# Nanobody recognition of an Ostreidae ribonuclease P protein subunit rpr2-like

Target, ribonuclease P protein subunit rpr2-like: MRKGVAAVEKRISYLFQLAHLCITSKDVDKDMCRYHVRNLKRISKKNVIRLHPDIKRKLCKHCDLLLYAGITAKVRVSKRPQRAVNVQCIECKSVKKYPCTNPEYKLWIEKCQDGKE

Starting nanobody, numbered sequentially along the chain: QVQLVESGGGLVQPGGSLRLSCAASGFTFSFYNMAWFRQAPGKEREGVSWLNLLFGRITYVDSVKDRFTISRHNANNTVYLQMNMLKPEDTAIYYCAASPIVNDYRGPDGFDYWGQGTQVTVSS

Here is the predicted structure of the unmutated complex.
Amino acid sequence: MRKGVAAVEKRISYLFQLAHLCITSKDVDKDMCRYHVRNLKRISKKNVIRLHPDIKRKLCKHCDLLLYAGITAKVRVSKRPQRAVNVQCIECKSVKKYPCTNPEYKLWIEKCQDGKE
Amino acid sequence: QVQLVESGGGLVQPGGSLRLSCAASGFTFSFYNMAWFRQAPGKEREGVSWLNLLFGRITYVDSVKDRFTISRHNANNTVYLQMNMLKPEDTAIYYCAASPIVNDYRGPDGFDYWGQGTQVTVSS
Repeated sequence: MRKGVAAVEKRISYLFQLAHLCITSKDVDKDMCRYHVRNLKRISKKNVIRLHPDIKRKLCKHCDLLLYAGITAKVRVSKRPQRAVNVQCIECKSVKKYPCTNPEYKLWIEKCQDGKE
Repeated sequence: QVQLVESGGGLVQPGGSLRLSCAASGFTFSFYNMAWFRQAPGKEREGVSWLNLLFGRITYVDSVKDRFTISRHNANNTVYLQMNMLKPEDTAIYYCAASPIVNDYRGPDGFDYWGQGTQVTVSS
């Protein structure tokens, strides 16, 4: 394990927590959320630390807002050209499509059993 | 109010399988460090499996490696422990634990939230 990797990961975790709090508190602060997300992305890239794909999907690529369904993101299902989950950032209106590649797979939800091990 | 609720425990014969579930609710922030611990009668609580949700890393204690599998369901905040090839020495109360901040400490003191536990008994 590289020196300082644990400390960098703790910092990324902390920044993600702060971004989450910025949009889940009663006084939503989208600018501060973006600030924390931009910082965690910078640190992640500098240290070559990759976030889990599920976490990366929660970060808007266009405006760096943390995407939270019902607050900062609209989630819809489309069937064409293939079955997919559409996530739209309510701030910049960009849409990201996530195809459903397994017919037994419930929309964008991963199976919770042995099929993915 | 943060709650972790375990389920899926029970009585099983040696060589059998069980799947434990841990449903998490009531938090206003994301958990990034989740784990399963177990405690046999008269023994200290010991870690079984650890899941870093932010970076996607999984670790197992050596005694359960290749027999137990930790996983999660993204949409409903549920973590699972699939236990195969169960042995009498796996008999214990199994606890789900969580921390909102990632750290490398894998002992019980590194976790802020705990479930009530679910009993697993392996005997013929």

Every structure and every effect on binding described here was computed by a predictive model, not measured.

## Mutant 1

Computed against the starting nanobody, the first reference, aspartate in place of Ser30, histidine in place of Leu53 and isoleucine in place of Leu54 were together flat for binding. In a shifted pose, Asp30 formed a salt bridge with target Lys58, and His53 lay against target His52, Asp54 and Ile55. Ile54 kept the backbone hydrogen bond to target His52 but gave up target Ile12 and Leu51, while binder Arg72 lost its salt bridge to target Asp54. Gains and losses may have cancelled.

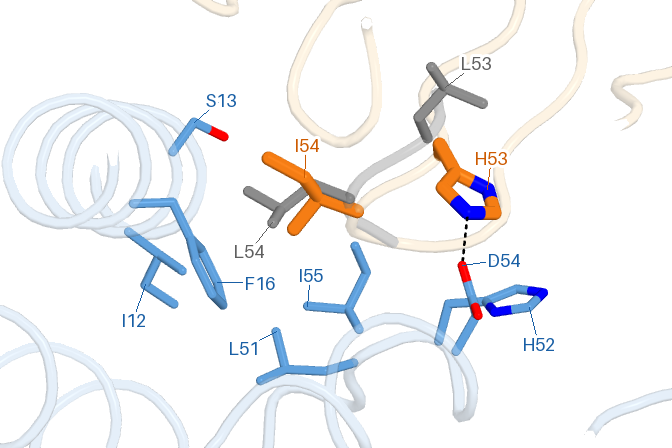
Changes at binder positions 53 and 54 near target Phe16, His52 and Ile55, with old side chains gray, new ones orange and target residues blue. In every panel, a dashed line is a polar contact in that particular model; the discussion ignores those that don't recur across predictions.

## Mutant 2

The model suggested that asparagine in place of Phe29 left affinity about where it was. This CDR1 phenylalanine had made no steady contact with the target. The asparagine hydrogen-bonded to target His20 as the pose moved, but an exposed bond of this kind competes with water and may have been worth little.

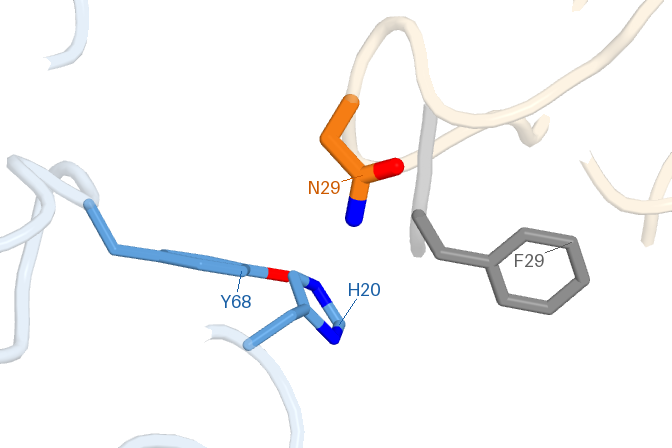
Asparagine in place of Phe29 near target His20 and Tyr68, with the old binder laid onto the new pose.

## Mutant 3

With tyrosine in place of Phe29, phenylalanine in place of Tyr32 and valine in place of Pro100, the predicted binding outlook was negative. Neither original aromatic residue had held the target steadily, and Pro100 had only grazed target Gln17. The mutant could not be placed reliably, and the old contacts did not explain why.

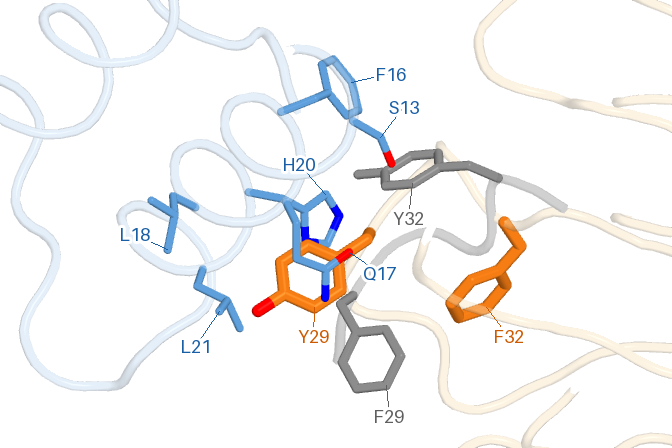
Changes at binder positions 29 and 32, laid onto the earlier pose near target Phe16, Gln17 and His20.

## Mutant 4

Serine in place of Thr28, arginine in place of Tyr32 and tyrosine in place of Phe55 were computed to be negative for binding. No dependable pose emerged. Of the original residues, only Phe55 in CDR2 had been engaged, resting on target Glu9, Ile12, Ile49 and Leu51. A hydroxyl might have suited that largely hydrophobic patch poorly, although its effect was not isolated.

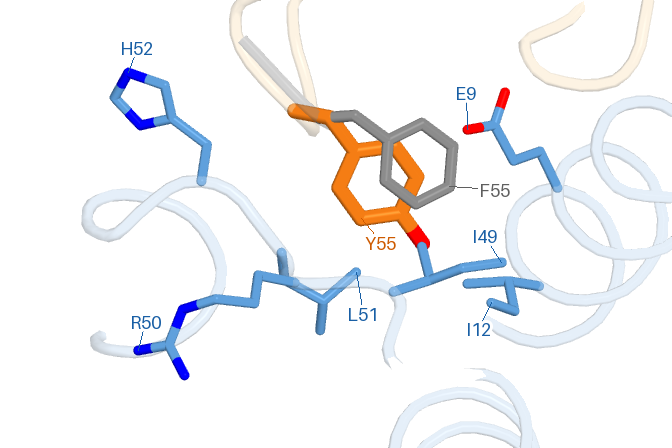
Tyrosine in place of Phe55, laid onto the earlier pose near target Glu9, Ile12, Ile49 and Leu51.

## Mutant 5

The model suggested that asparagine in place of both Leu53 and Gly56, with histidine in place of Pro100, lowered affinity. Leu53 and Gly56 had brushed target His52, and Pro100 target Gln17; the mutant's position was uncertain. Glycine and proline often set the shape of a loop, so the cost may have been conformational.

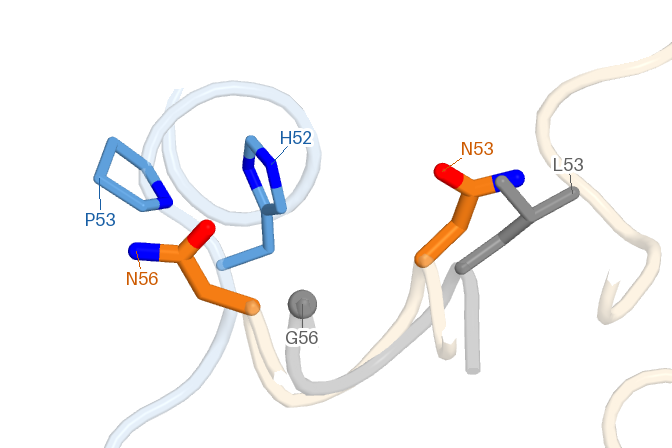
Asparagine in place of Leu53 and Gly56 near target His52 and Pro53.

## Mutant 6

For valine in place of Leu53, the predicted outlook was positive, and the mutant became the reference. Like the leucine, the valine made only glancing contact with target His52 and Ile55. The pose shifted, however, bringing binder Ser30 against target Lys58 and binder Ile101 against target Phe16. The smaller side chain apparently acted indirectly, letting CDR1 and CDR3 settle onto the target.

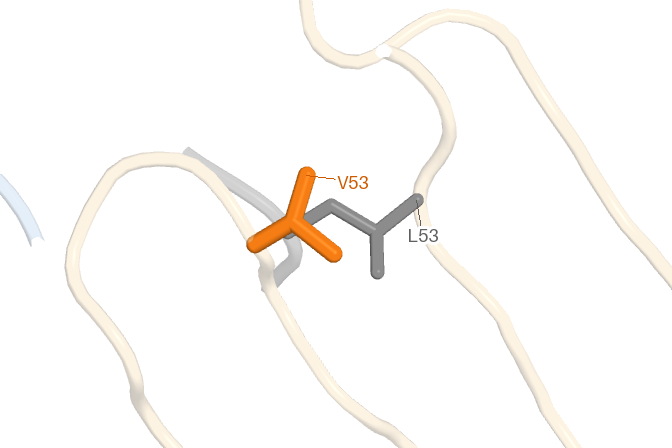
Valine in place of Leu53, with no target residue close enough to be drawn.

## Mutant 7

Computed against this new reference, proline in place of Ile101 was positive for binding and was carried forward. Both residues lay on target Phe16, and binder Leu54 actually lost contact with target Ile12 and Leu51, so the contacts did not account for the gain. Proline may have stiffened CDR3 while still offering a nonpolar surface to the aromatic ring.

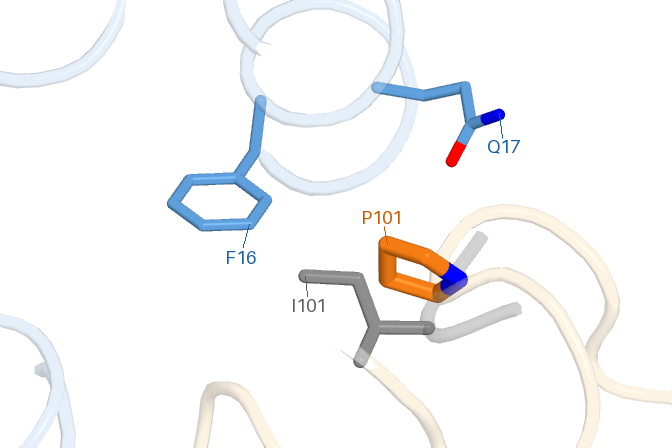
Proline in place of Ile101 beside target Phe16 and Gln17.

## Mutant 8

The model suggested that aspartate in place of Leu54 left affinity far lower than before. The leucine had nestled against target Ser13, Phe16 and Ile55, its backbone bonded to that of target His52. With aspartate, no credible pose was found, probably because a carboxylate would have had to shed its water in mostly nonpolar surroundings.

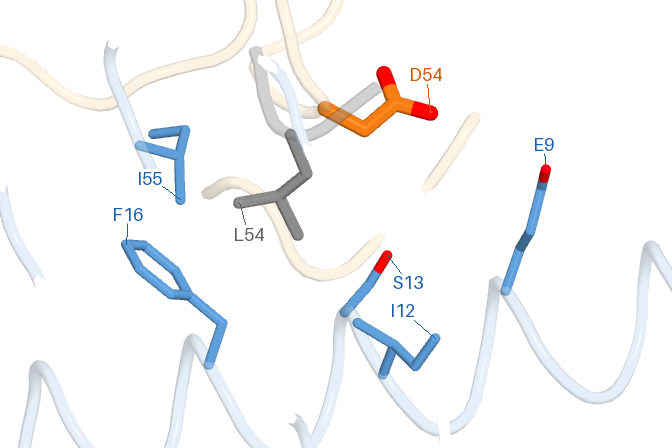
Aspartate in place of Leu54, laid onto the earlier pose near target Ser13, Phe16 and Ile55.

## Mutant 9

With phenylalanine in place of Pro101, the predicted outlook was negative. The new ring lay on target Gln17, whereas the proline had met target Phe16. Binder Val102 came away from target Tyr14 and Gln17, and the salt bridge from binder Arg72 to target Asp54 broke. The larger residue seemed to unseat its neighbour in the loop.

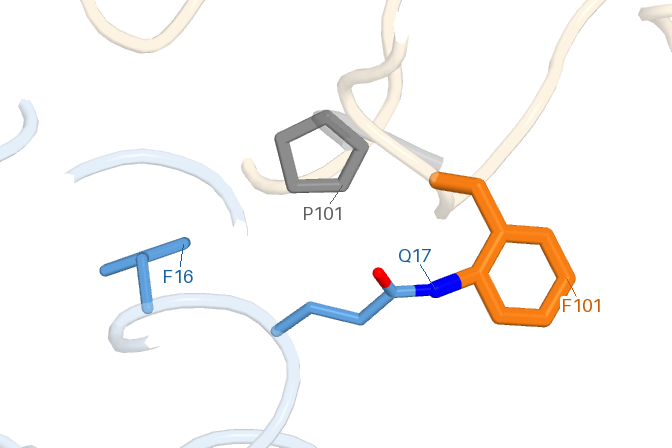
Phenylalanine in place of Pro101 beside target Phe16 and Gln17.

## Mutant 10

Tyrosine in place of Phe31 was computed to be flat for binding, and the reference stood. Either ring fitted against target Phe16, His20, Lys58, Leu66 and Tyr68, and the hydroxyl added a hydrogen bond to the backbone of target Leu67. Binder Asn74 and Ala75 gained backbone hydrogen bonds to target Glu110, but Asn74 lost its bond to target Asp54. The shared ring probably mattered more than these polar exchanges.

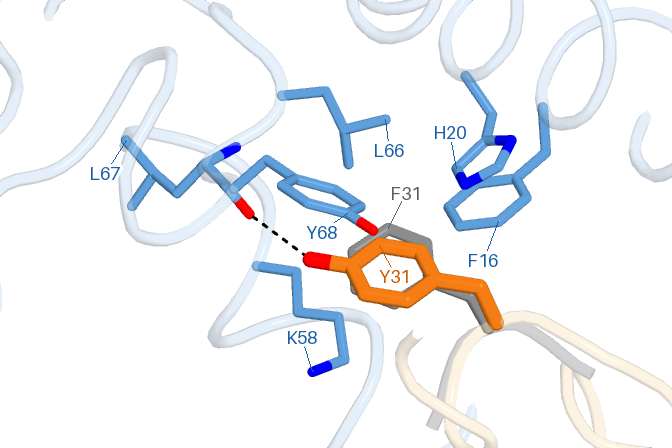
Tyrosine in place of Phe31 among target Phe16, His20, Lys58, Leu66, Leu67 and Tyr68.

## Mutant 11

The model suggested that asparagine in place of Thr28, isoleucine in place of Phe55 and histidine in place of Arg57 left affinity much lower. The complex could not be modelled with confidence. Thr28 had lacked a steady partner, but Phe55 had covered the patch around target Ile49, and Arg57 had formed a salt bridge with target Glu9. Removing the ring and the charge together plausibly loosened CDR2.

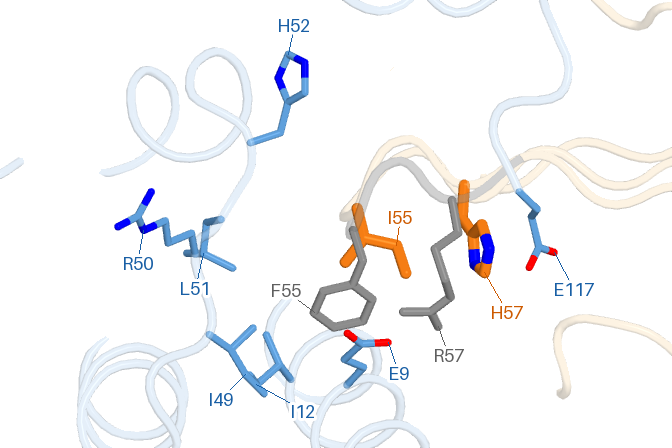
Changes at binder positions 55 and 57 near target Glu9, Ile12, Ile49 and Leu51.

## Mutant 12

For tryptophan in place of Pro101, the predicted outlook was strongly negative. Like phenylalanine, it met target Gln17 instead of Phe16, and binder Val102 lost target Tyr14. Binder Leu54 regained target Ile12 and Leu51, but binder Asp104 came close to the like charge of target Glu9. Bulk at position 101 again appeared to displace CDR3.

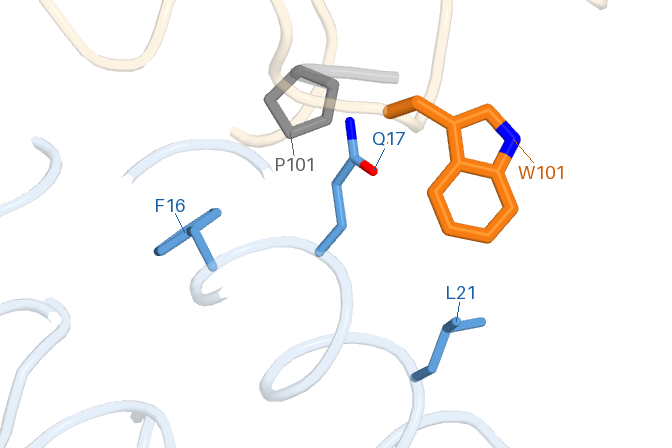
Tryptophan in place of Pro101 near target Phe16, Gln17 and Leu21.

## Mutant 13

Methionine in place of Thr28, serine in place of Tyr32 and histidine in place of Pro101 were computed to be strongly negative for binding. In an altered pose, the backbone of Met28 hydrogen-bonded to target Thr24, and Ser32 bonded to target Ser13. His101, however, found no lasting partner, and binder Phe31 left target His20, Lys58 and Leu66. The new hydrogen bonds seemed a poor exchange for the lost packing.

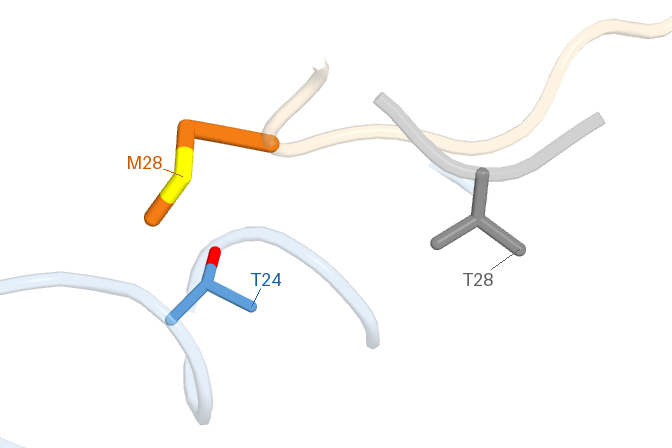
Methionine in place of Thr28 near target Thr24, with the old binder laid onto the new pose.

## Mutant 14

The model suggested that asparagine in place of Val53, phenylalanine in place of Leu54 and leucine in place of Pro100 sharply reduced affinity. No trustworthy pose was obtained. Val53 and Pro100 had been marginal contacts, whereas Leu54 had sat against target Ser13, Phe16 and Ile55. A ring may have crowded that site, but any of the changes could have been responsible.

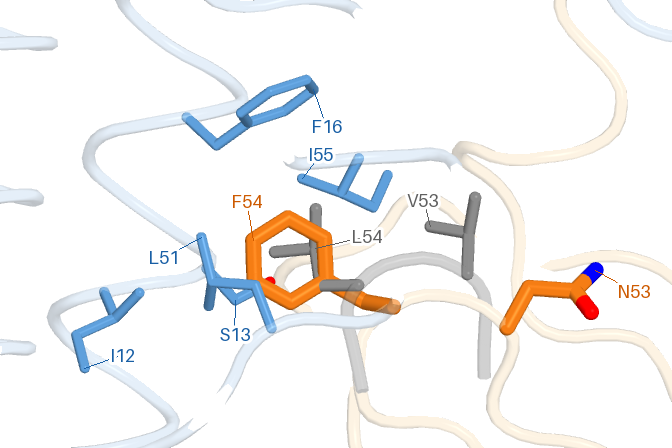
Changes at binder positions 53 and 54 near target Ser13, Phe16 and Ile55.

## Mutant 15

With asparagine in place of Thr28, valine in place of Leu54 and isoleucine in place of Val102, the predicted outlook was strongly positive, and this mutant became the reference. Asn28 only skimmed target Tyr68. Val54 gave up target Ile55 but kept Ser13, Phe16 and the backbone bond to His52.

Ile102 retained the valine's contacts with target Tyr14 and Gln17, reached target Lys10 and added a backbone hydrogen bond to Gln17. Binder Pro101 gained target Ser13, and binder Asp104 formed a salt bridge with target Lys10. Closer seating of CDR3 along this helix was a likely cause, though no single change could be credited.

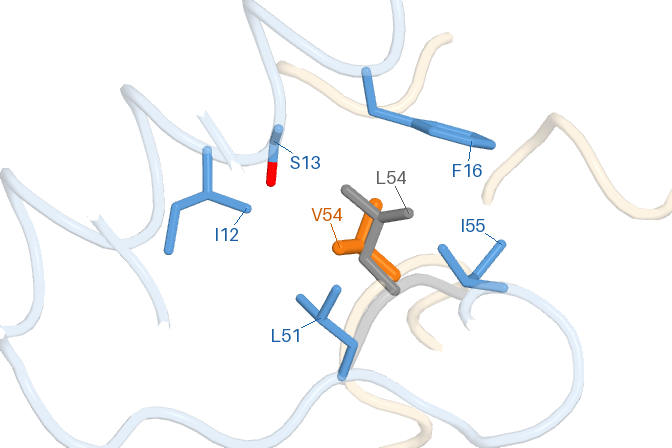
Valine in place of Leu54 near target Ser13, Phe16 and Ile55.

## Mutant 16

Tyrosine in place of Phe31, asparagine in place of Phe55 and methionine in place of Ile102 were computed to be strongly negative for binding. The pose was left unresolved. Tyr31 alone had been tolerated earlier, so suspicion fell on the small polar residue facing target Ile12, Ile49 and Leu51, or on the flexible methionine facing target Tyr14.

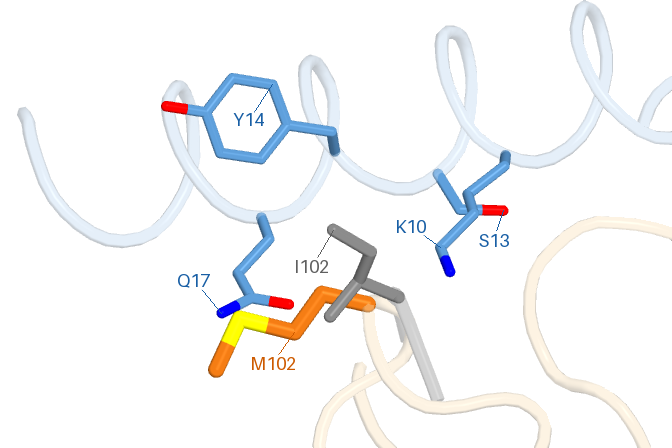
Methionine in place of Ile102, laid onto the earlier pose near target Lys10, Tyr14 and Gln17.

## Mutant 17

The model suggested that threonine in place of Arg57, isoleucine in place of Pro101 and phenylalanine in place of Ile102 left affinity far lower. The mutant had no convincing placement. It removed the charge paired with target Glu9, reversed the helpful proline change and enlarged the residue facing target Lys10, Tyr14 and Gln17. Each could have contributed.

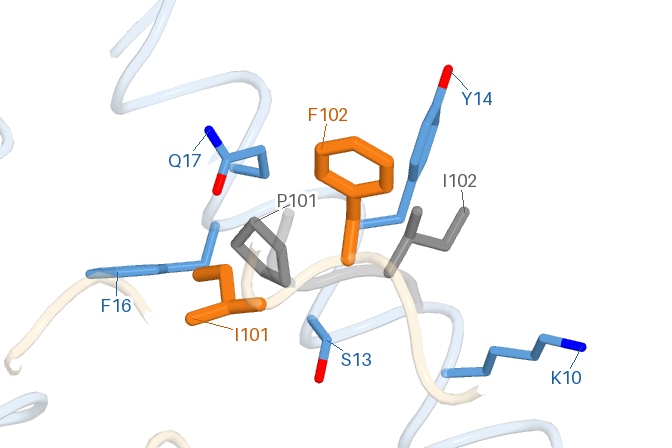
Changes at binder positions 101 and 102 near target Lys10, Tyr14, Phe16 and Gln17.

## What the predictions favored

Mutant 15 was the best design overall, carrying Asn28, Val53, Val54, Pro101 and Ile102. Its interface was modelled with confidence, and its predicted binding far exceeded that of the starting nanobody.

Final nanobody: QVQLVESGGGLVQPGGSLRLSCAASGFNFSFYNMAWFRQAPGKEREGVSWLNVVFGRITYVDSVKDRFTISRHNANNTVYLQMNMLKPEDTAIYYCAASPPINDYRGPDGFDYWGQGTQVTVSS

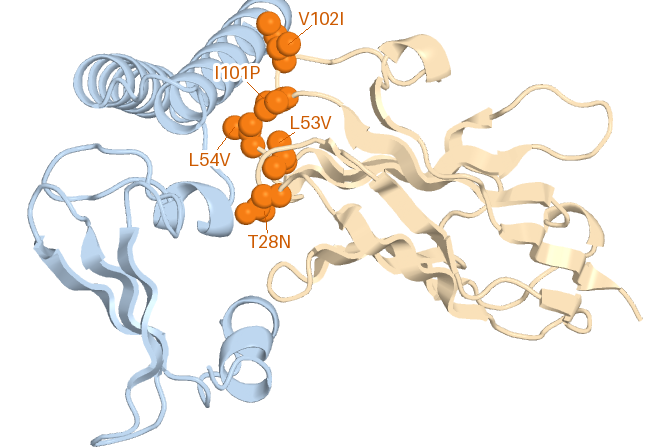
The whole final complex, with the target pale blue, the binder pale orange and side chains that differ from the start as orange spheres.

The predictions favored nonpolar packing along the target helix from Glu9 to His20. Target Phe16 was central, met by an aromatic ring at binder position 31, a modest aliphatic residue at 54 and proline at 101. Valine was preferred to leucine at binder position 53. Binder Phe55 covered target Ile12, Ile49 and Leu51, and binder Ile102 lay on target Tyr14 and Gln17, although neither position was varied alone.

Polar contacts surrounded this core. Binder Arg57, Arg72 and Asp104 formed salt bridges with target Glu9, Asp54 and Lys10, respectively. Binder Ser30, His73 and Asn74 hydrogen-bonded to target Lys58, Glu110 and Asp54, in that order.

The clearest things to avoid were a negative charge at binder position 54 and a large aromatic residue at 101. Every mutant that replaced binder Phe55, Arg57 or Pro100 also fared worse, though always alongside other changes. Added hydrogen bonds brought no predicted gain by themselves; the model favored small aliphatic adjustments that preserved the packing around target Phe16.